The target is a DUF771 domain-containing protein from Staphylococcaceae.

Target sequence: MQKLTATIPIPENYVMITKVEYEELQKNTLLGKYLTLQGLVELTGKSKPWLDEKLLSHPRRMKDIESFTHFPQSRGDKWAFKEKEMRDYLDKNFLDILRG

Starting nanobody, numbered sequentially rather than by an antibody scheme: QWQLVESGGGLVQAGGSLRLSCTASGFTFSDYYMGWYRQTAGNEREWVAFIMRGHSTKYADSVKGRFTISRDNAKNTVYLQMNSLKPEDTAVYYCAAQDFDDEGKDWYWGQGTPVTVSS

Structure prediction before any mutation:
Amino acid sequence: MQKLTATIPIPENYVMITKVEYEELQKNTLLGKYLTLQGLVELTGKSKPWLDEKLLSHPRRMKDIESFTHFPQSRGDKWAFKEKEMRDYLDKNFLDILRG
Amino acid sequence: QWQLVESGGGLVQAGGSLRLSCTASGFTFSDYYMGWYRQTAGNEREWVAFIMRGHSTKYADSVKGRFTISRDNAKNTVYLQMNSLKPEDTAVYYCAAQDFDDEGKDWYWGQGTPVTVSS
């Protein structure tokens, strides 16, 4: 097989990476898709006590989110929520949560 | 000052039932999430069940369908109804009170009540 050689300048605003590097970057972006409790405060604009009352301690709503929610099980452990699933849930249930 | 006192532990045959109670004093019980944990010798405490201020509940997979956590805020008491007990449920059971806010809040622990399930 014949080897072809060419010089291609990289445009000022671009970098060159392999497909393998690109796929790893996409995987790492997906891995950063978890919310903390403070992240949920920032996402909703609501206080931690409000989120506790209306969402975390609400029987029906906790059942709705439990499949994508990790609650702290030991000292030092933290709340964690899958971001995509939580955003989808909040988008669909926004008005209901605000009513109480 | 604060206190959590467990009771109701004991010896029971496999397939049997026990009801654990934990009575709190010295803090505002209704403000706390309540939980049950268990520990065997040489192991870390294992979470069993959890009940929130609004009475929603969560269970470890190993006890789902067999154990029921409940609370009575008027009596400052949390309960663990343990049905269909197995020898692997043998442990010291601890009551815990925890704040929902995971940033540096205190965890209150009881002294533990031993449960033995014989085959």

Every structure and every effect on binding here is a computed prediction, not a measurement.

## Variant 1

We begin in the binder's CDR2 with S56->A, where the serine rests against target P59 and M62. For binding to the target, this edit is predicted to be beneficial. Alanine keeps M62 and settles against target S57, forming a hydrogen bond between the backbones. The smaller side chain probably lets the loop approach more closely. This becomes the template, the best design so far and the base for further edits.

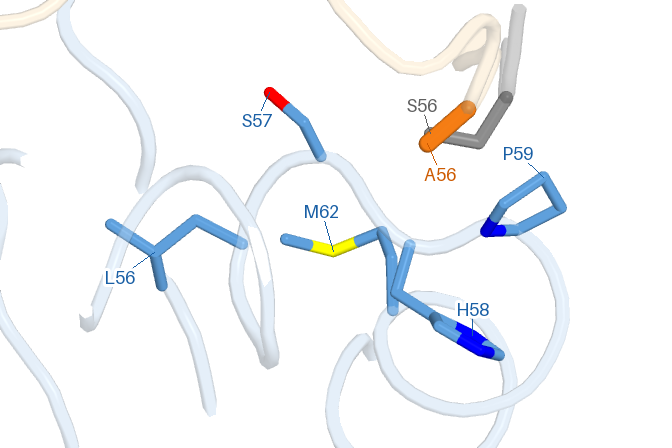
S56->A, with the old side chain gray, the new one orange, and target residues including S57, P59 and M62 blue. In every panel, a dashed line is a polar contact in that particular model; the discussion ignores those that don't recur across predictions.

## Variant 2

Next comes G54->I + D102->Y. The CDR2 glycine grazes target S57 and P59, while the CDR3 aspartate hydrogen-bonds with target K78 and W79. Introduce this pair and what you get is a decline in predicted binding. Isoleucine reaches target E53 and S57, but tyrosine shifts to P72. The lost hydrogen bonds may outweigh any gain.

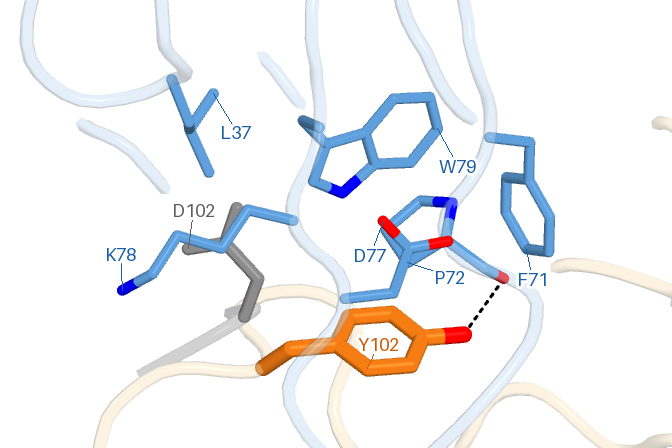
D102->Y beside target P72, K78 and W79.

## Variant 3

In CDR3, we try F100->L + D101->G + E103->Q. Phenylalanine lies against target K48, P49 and D52, aspartate salt-bridges K48, and glutamate skims K48 and K78. Predicted affinity, with the template as reference, decreases. Leucine moves to target P72 and W79, glycine loses the salt bridge, and glutamine finds no lasting partner. Binder D102 also loses its hydrogen bonds, suggesting an unsettled loop.

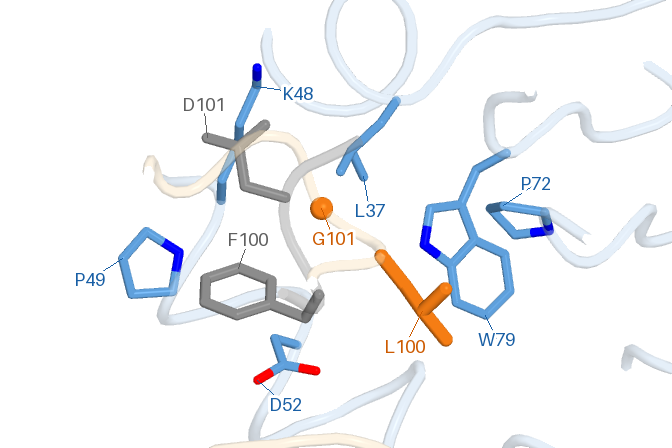
F100->L + D101->G among target K48, D52, P72 and W79.

## Variant 4

Now take Q98->M + D102->L + W107->T. Glutamine hydrogen-bonds to the backbone of target P72, aspartate holds K78 and W79, and tryptophan covers Q73 through R75. Swapping these in is expected to leave a weaker binder. Of the new residues, only leucine makes steady contact, with P72, so the likely cost is a looser grip on this target loop.

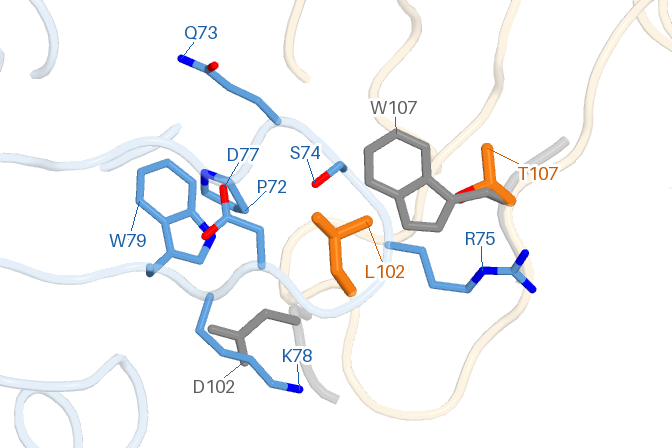
D102->L + W107->T along target P72 to R75, K78 and W79.

## Variant 5

R53->F replaces a CDR2 arginine that salt-bridges target D52 and hydrogen-bonds through its backbone to target S57. For predicted binding, the edit is severely detrimental. The complex cannot be modelled reliably, so the new contacts are unknown, though losing the charge pair is a plausible cause.

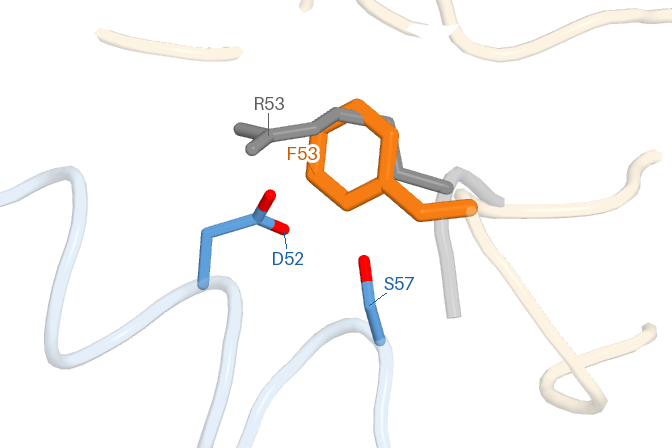
R53->F, laid onto the template's pose, near target D52 and S57.

## Variant 6

D101->Y + W107->L changes the aspartate paired with target K48 and the tryptophan lying over target Q73 through R75. Introduce both and modelled binding declines. Tyrosine touches K48 without a salt bridge, and leucine only brushes Q73 and S74. Either the missing charge or the missing ring could be responsible.

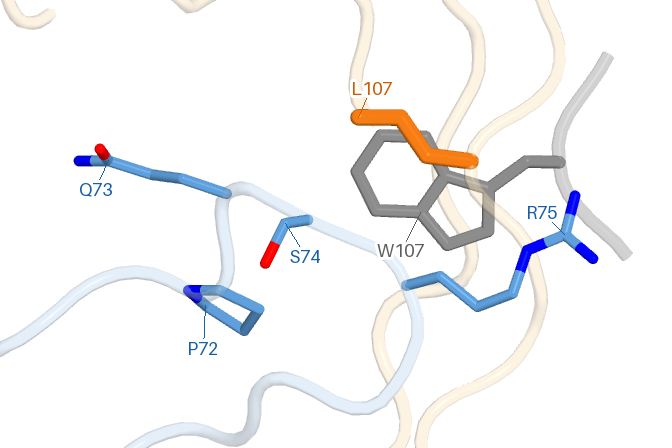
W107->L beside target Q73, S74 and R75.

## Variant 7

In CDR1, Y33->T replaces a tyrosine that hydrogen-bonds to target D52 and S57 and leans on W79. Predicted affinity is roughly maintained. Threonine has no steady partner, but binder M52 now reaches target L56 and W79, which may compensate. The template keeps its tyrosine.

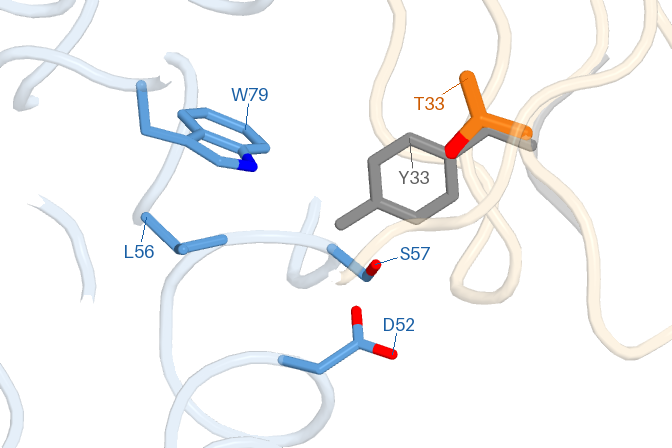
Y33->T with target D52, L56, S57 and W79.

## Variant 8

R53->I returns to the arginine that engages target D52 and S57. Swapping it in leaves a weaker predicted binder. Isoleucine scarcely reaches either residue, and both the salt bridge and the backbone hydrogen bond disappear. As with phenylalanine, a hydrophobic side chain seems a poor partner for this acidic spot.

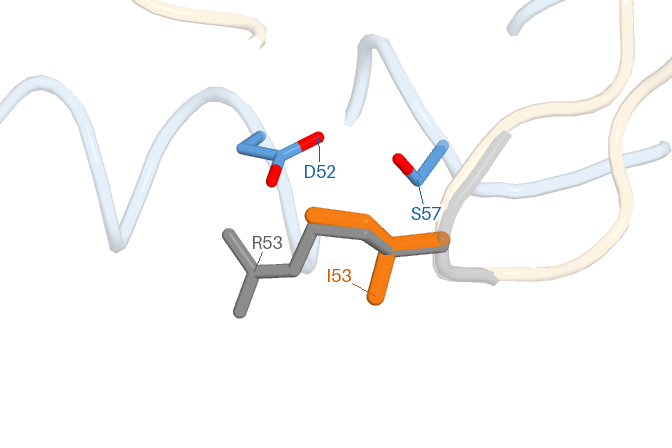
R53->I opposite target D52 and S57.

## Variant 9

Consider G54->Y + G104->D + W107->F. Binder G54 grazes target S57 and P59, binder G104 has no steady partner, and the tryptophan covers target Q73 through R75. For binding, the combination is predicted to be strongly beneficial.

Tyrosine lies against target E53 and S57, aspartate salt-bridges K78, and phenylalanine retains Q73 and S74. Added helix packing and a new charge pair probably help, though we cannot apportion the credit. All three edits enter the template.

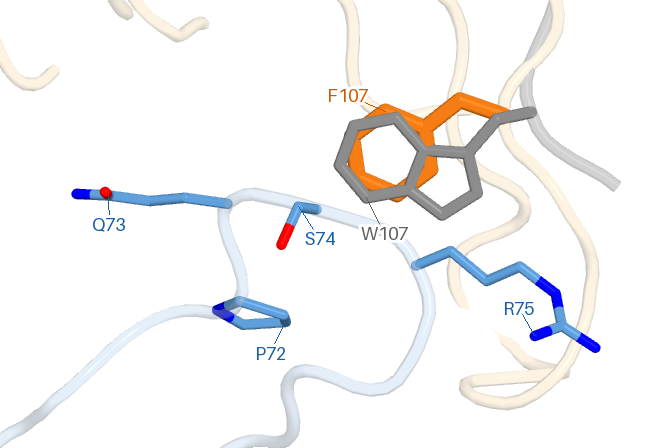
W107->F against target P72 to R75.

## Variant 10

In Y54->F + K58->V, the tyrosine starts against target E53 and S57, while the lysine salt-bridges target E66 and touches F71. Introduce the pair and you get an improvement in predicted binding. Phenylalanine keeps the same partners, and valine nestles against target M62 and E66. Nonpolar packing may repay the lost salt bridge, but neither edit is tested alone. Both join the template.

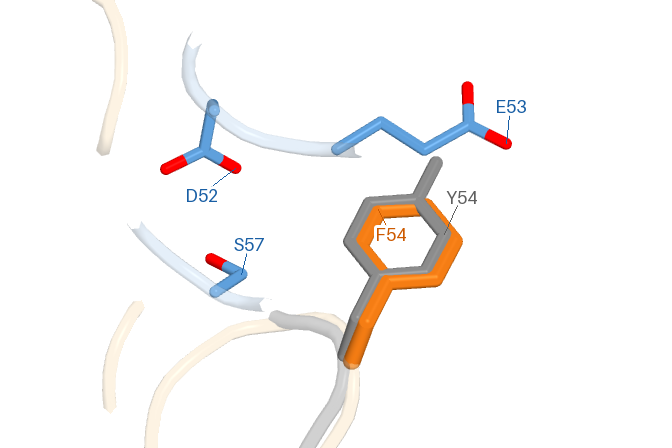
Y54->F beside target D52, E53 and S57.

## Variant 11

Next is F54->Y + H55->G + E103->D. Phenylalanine meets target E53 and S57, histidine skims S57 and P59, and glutamate touches L37, K78 and W79, hydrogen-bonding to the W79 backbone. Relative to the template, computed affinity decreases.

Tyrosine and glycine keep their predecessors' contacts. The shorter aspartate instead salt-bridges target K48 and K78, while binder D104 loses its own bridge to K78. The new charge pairs may not cover what they displace.

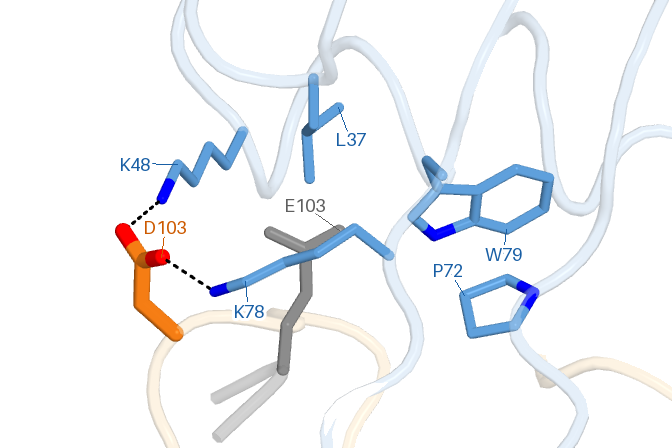
E103->D among target L37, K48, K78 and W79.

## Variant 12

F54->S changes only the ring resting on target E53 and S57. Swapping in serine is predicted to leave a much weaker binder. It hydrogen-bonds to the S57 backbone, but the packing is gone, and binder Y37 and A56 lose hydrogen bonds too. The ring appears to help seat the wider interface.

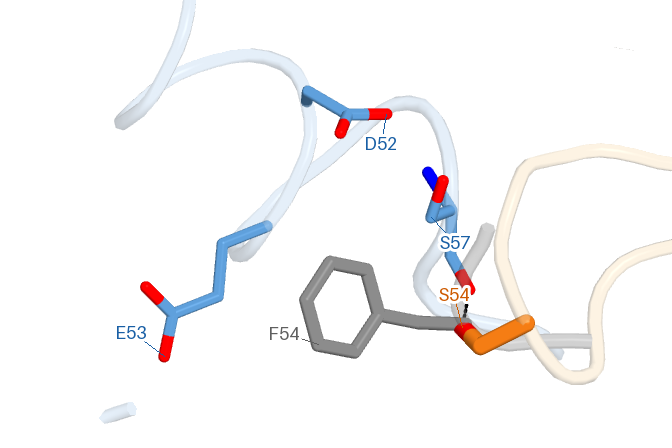
F54->S near target D52, E53 and S57.

## Variant 13

H55->N + Q98->V + D101->W alters residues in light contact: histidine with target S57 and P59, glutamine with P72, and aspartate with K48. For modelled binding, the set is detrimental. Asparagine stays marginal, valine has no steady contact, and tryptophan lies on target K48 and P49. Its bulk may disturb binder F100 and E103, which both lose packing.

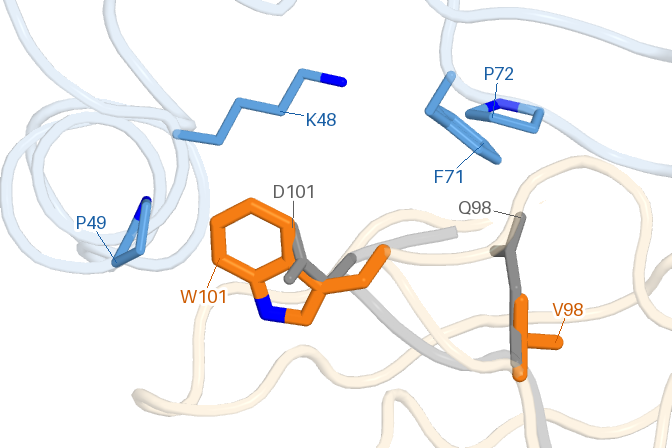
D101->W + Q98->V with target K48, P49, F71 and P72.

## Variant 14

F54->Y + H55->G + Q98->G changes the ring on target E53 and S57, the histidine near P59 and the glutamine near P72. Introduce these and predicted binding declines steeply. Contacts at binder positions 54 and 55 persist, but G98 makes none that lasts, and binder Y33 lets go of target D52 and W79. The added glycines may loosen the loops.

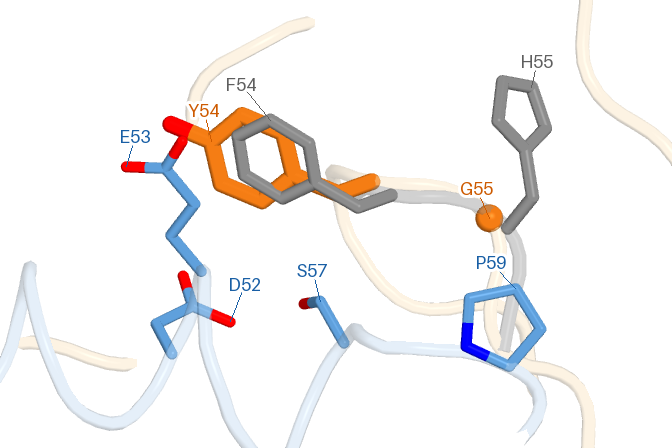
F54->Y + H55->G beside target E53, S57 and P59.

## Variant 15

F100->M replaces the CDR3 ring sitting on target P49 and D52. Predicted affinity falls below the template's. Methionine keeps only D52, and binder E103 loses target L37. A flexible chain probably covers this helix surface less well than a flat ring.

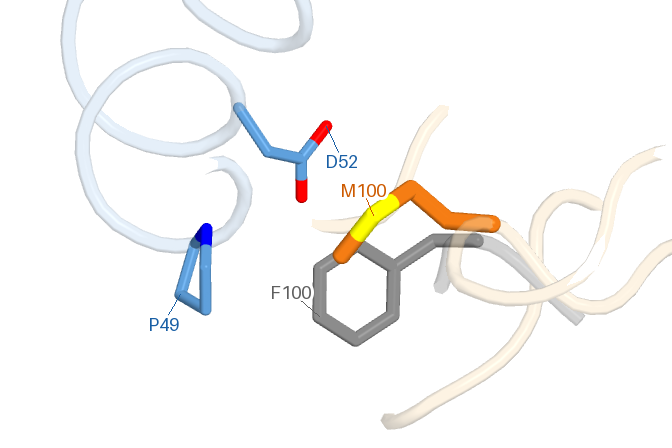
F100->M against target P49 and D52.

## Variant 16

R53->I + D101->N involves the arginine bonded to target D52 and S57 and the aspartate grazing target K48. Swapping these in leaves a far weaker binder, by prediction. Isoleucine loses both bonds, and asparagine only brushes K48 and P49. Since R53->I alone hurt an earlier template, it likely explains part of the loss.

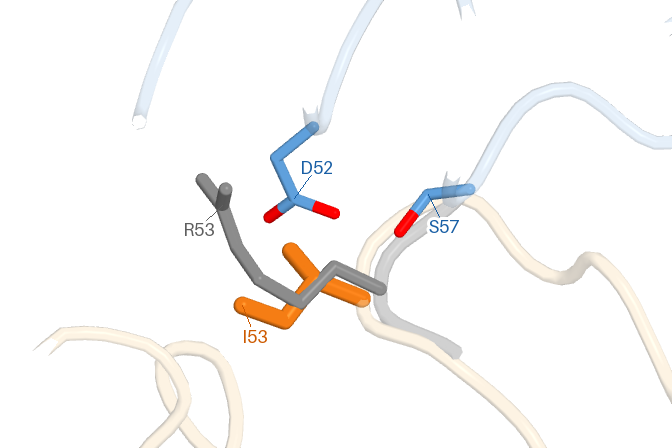
R53->I near target D52 and S57.

## Variant 17

With F100->R + E103->Q, we change the ring on target P49 and D52 and the glutamate against target L37, K78 and W79. For binding, the pair is computed to be highly detrimental. Arginine salt-bridges D52 but leaves P49, and glutamine holds only L37, hydrogen-bonding to its backbone. These new bonds apparently cannot replace the lost packing.

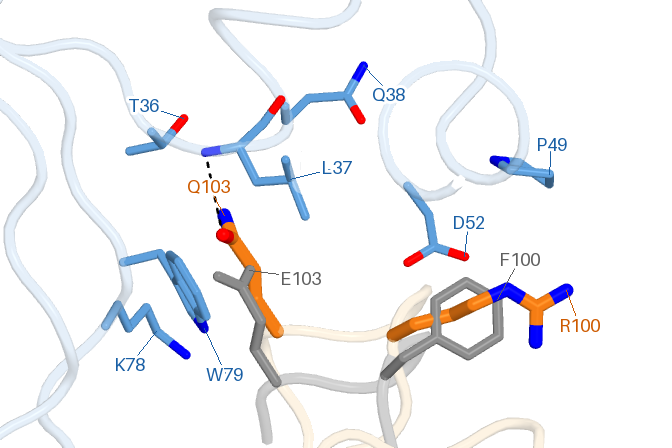
F100->R + E103->Q among target L37, P49, D52, K78 and W79.

## Variant 18

Take F54->T + F100->Y + D104->N. The first ring touches target E53 and S57, the second P49 and D52, and the aspartate pairs with target K78. Introduce all three and you get a large decline in expected binding. Threonine hydrogen-bonds to the S57 backbone but misses E53, tyrosine trades P49 for K48, and asparagine loses the salt bridge. The threonine echoes the serine result, though each edit may contribute.

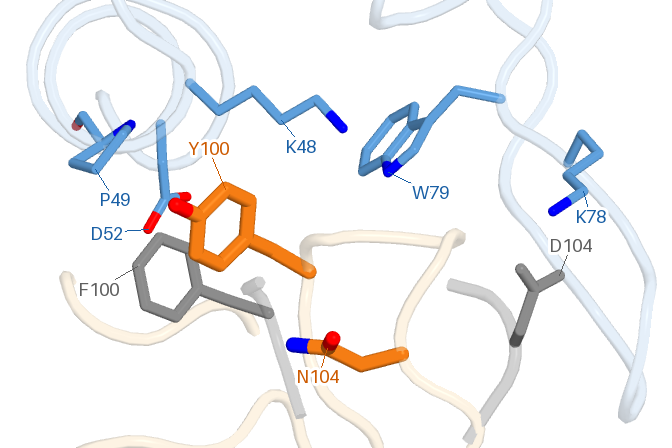
F100->Y + D104->N with target K48, P49, D52 and K78.

## Variant 19

Y33->N replaces the tyrosine that hydrogen-bonds to target D52 and rests on W79. Against the template, predicted affinity decreases. Asparagine only grazes target S57, and binder R53 loses its backbone hydrogen bond. Threonine was tolerated here earlier, so the cost may depend on the replacement or on the surrounding template.

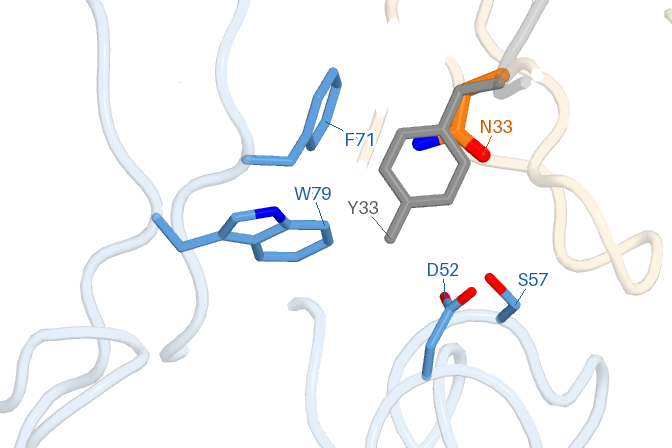
Y33->N amid target D52, S57, F71 and W79.

## What the target wants

The best design is variant 10, predicted to bind far better than the start. It carries G54->F + S56->A + K58->V + G104->D + W107->F.

Final sequence: QWQLVESGGGLVQAGGSLRLSCTASGFTFSDYYMGWYRQTAGNEREWVAFIMRFHATVYADSVKGRFTISRDNAKNTVYLQMNSLKPEDTAVYYCAAQDFDDEDKDFYWGQGTPVTVSS

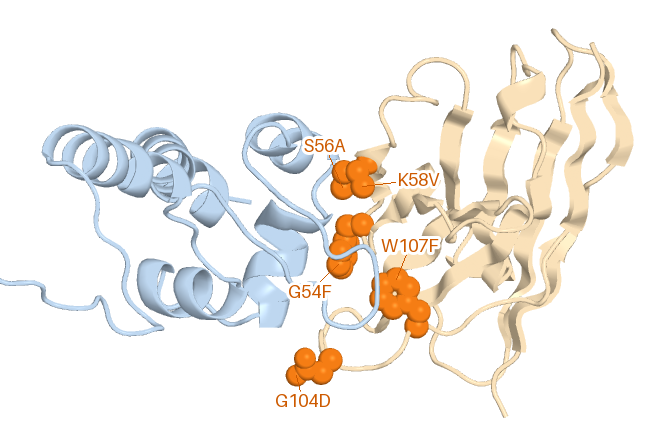
The final complex, with the target pale blue, the binder pale orange and side chains that differ from the start as orange spheres.

Against the target's helical surface around D52, E53 and S57, the predictions favor a binder with arginine at 53, an aromatic ring at 54 and a small alanine at 56. They also favor phenylalanine at binder position 100, over target P49 and D52. Each of these preferences has support from a single edit. Binder V58 fits beside target M62, and binder Y33 is worth keeping, though it is not always essential.

Along the target loop from F71 to W79, the evidence comes from combined edits. It favors glutamate at binder position 103 against target W79, aspartate at 104 facing target K78, and a ring at 107 over target Q73 and S74. Binder Y37, W47, F50, M52 and D106 also contact this loop but are never varied.

The predictions disfavor hydrophobic replacements at binder position 53, small polar residues at 54, and trading established packing for an extra hydrogen bond or salt bridge.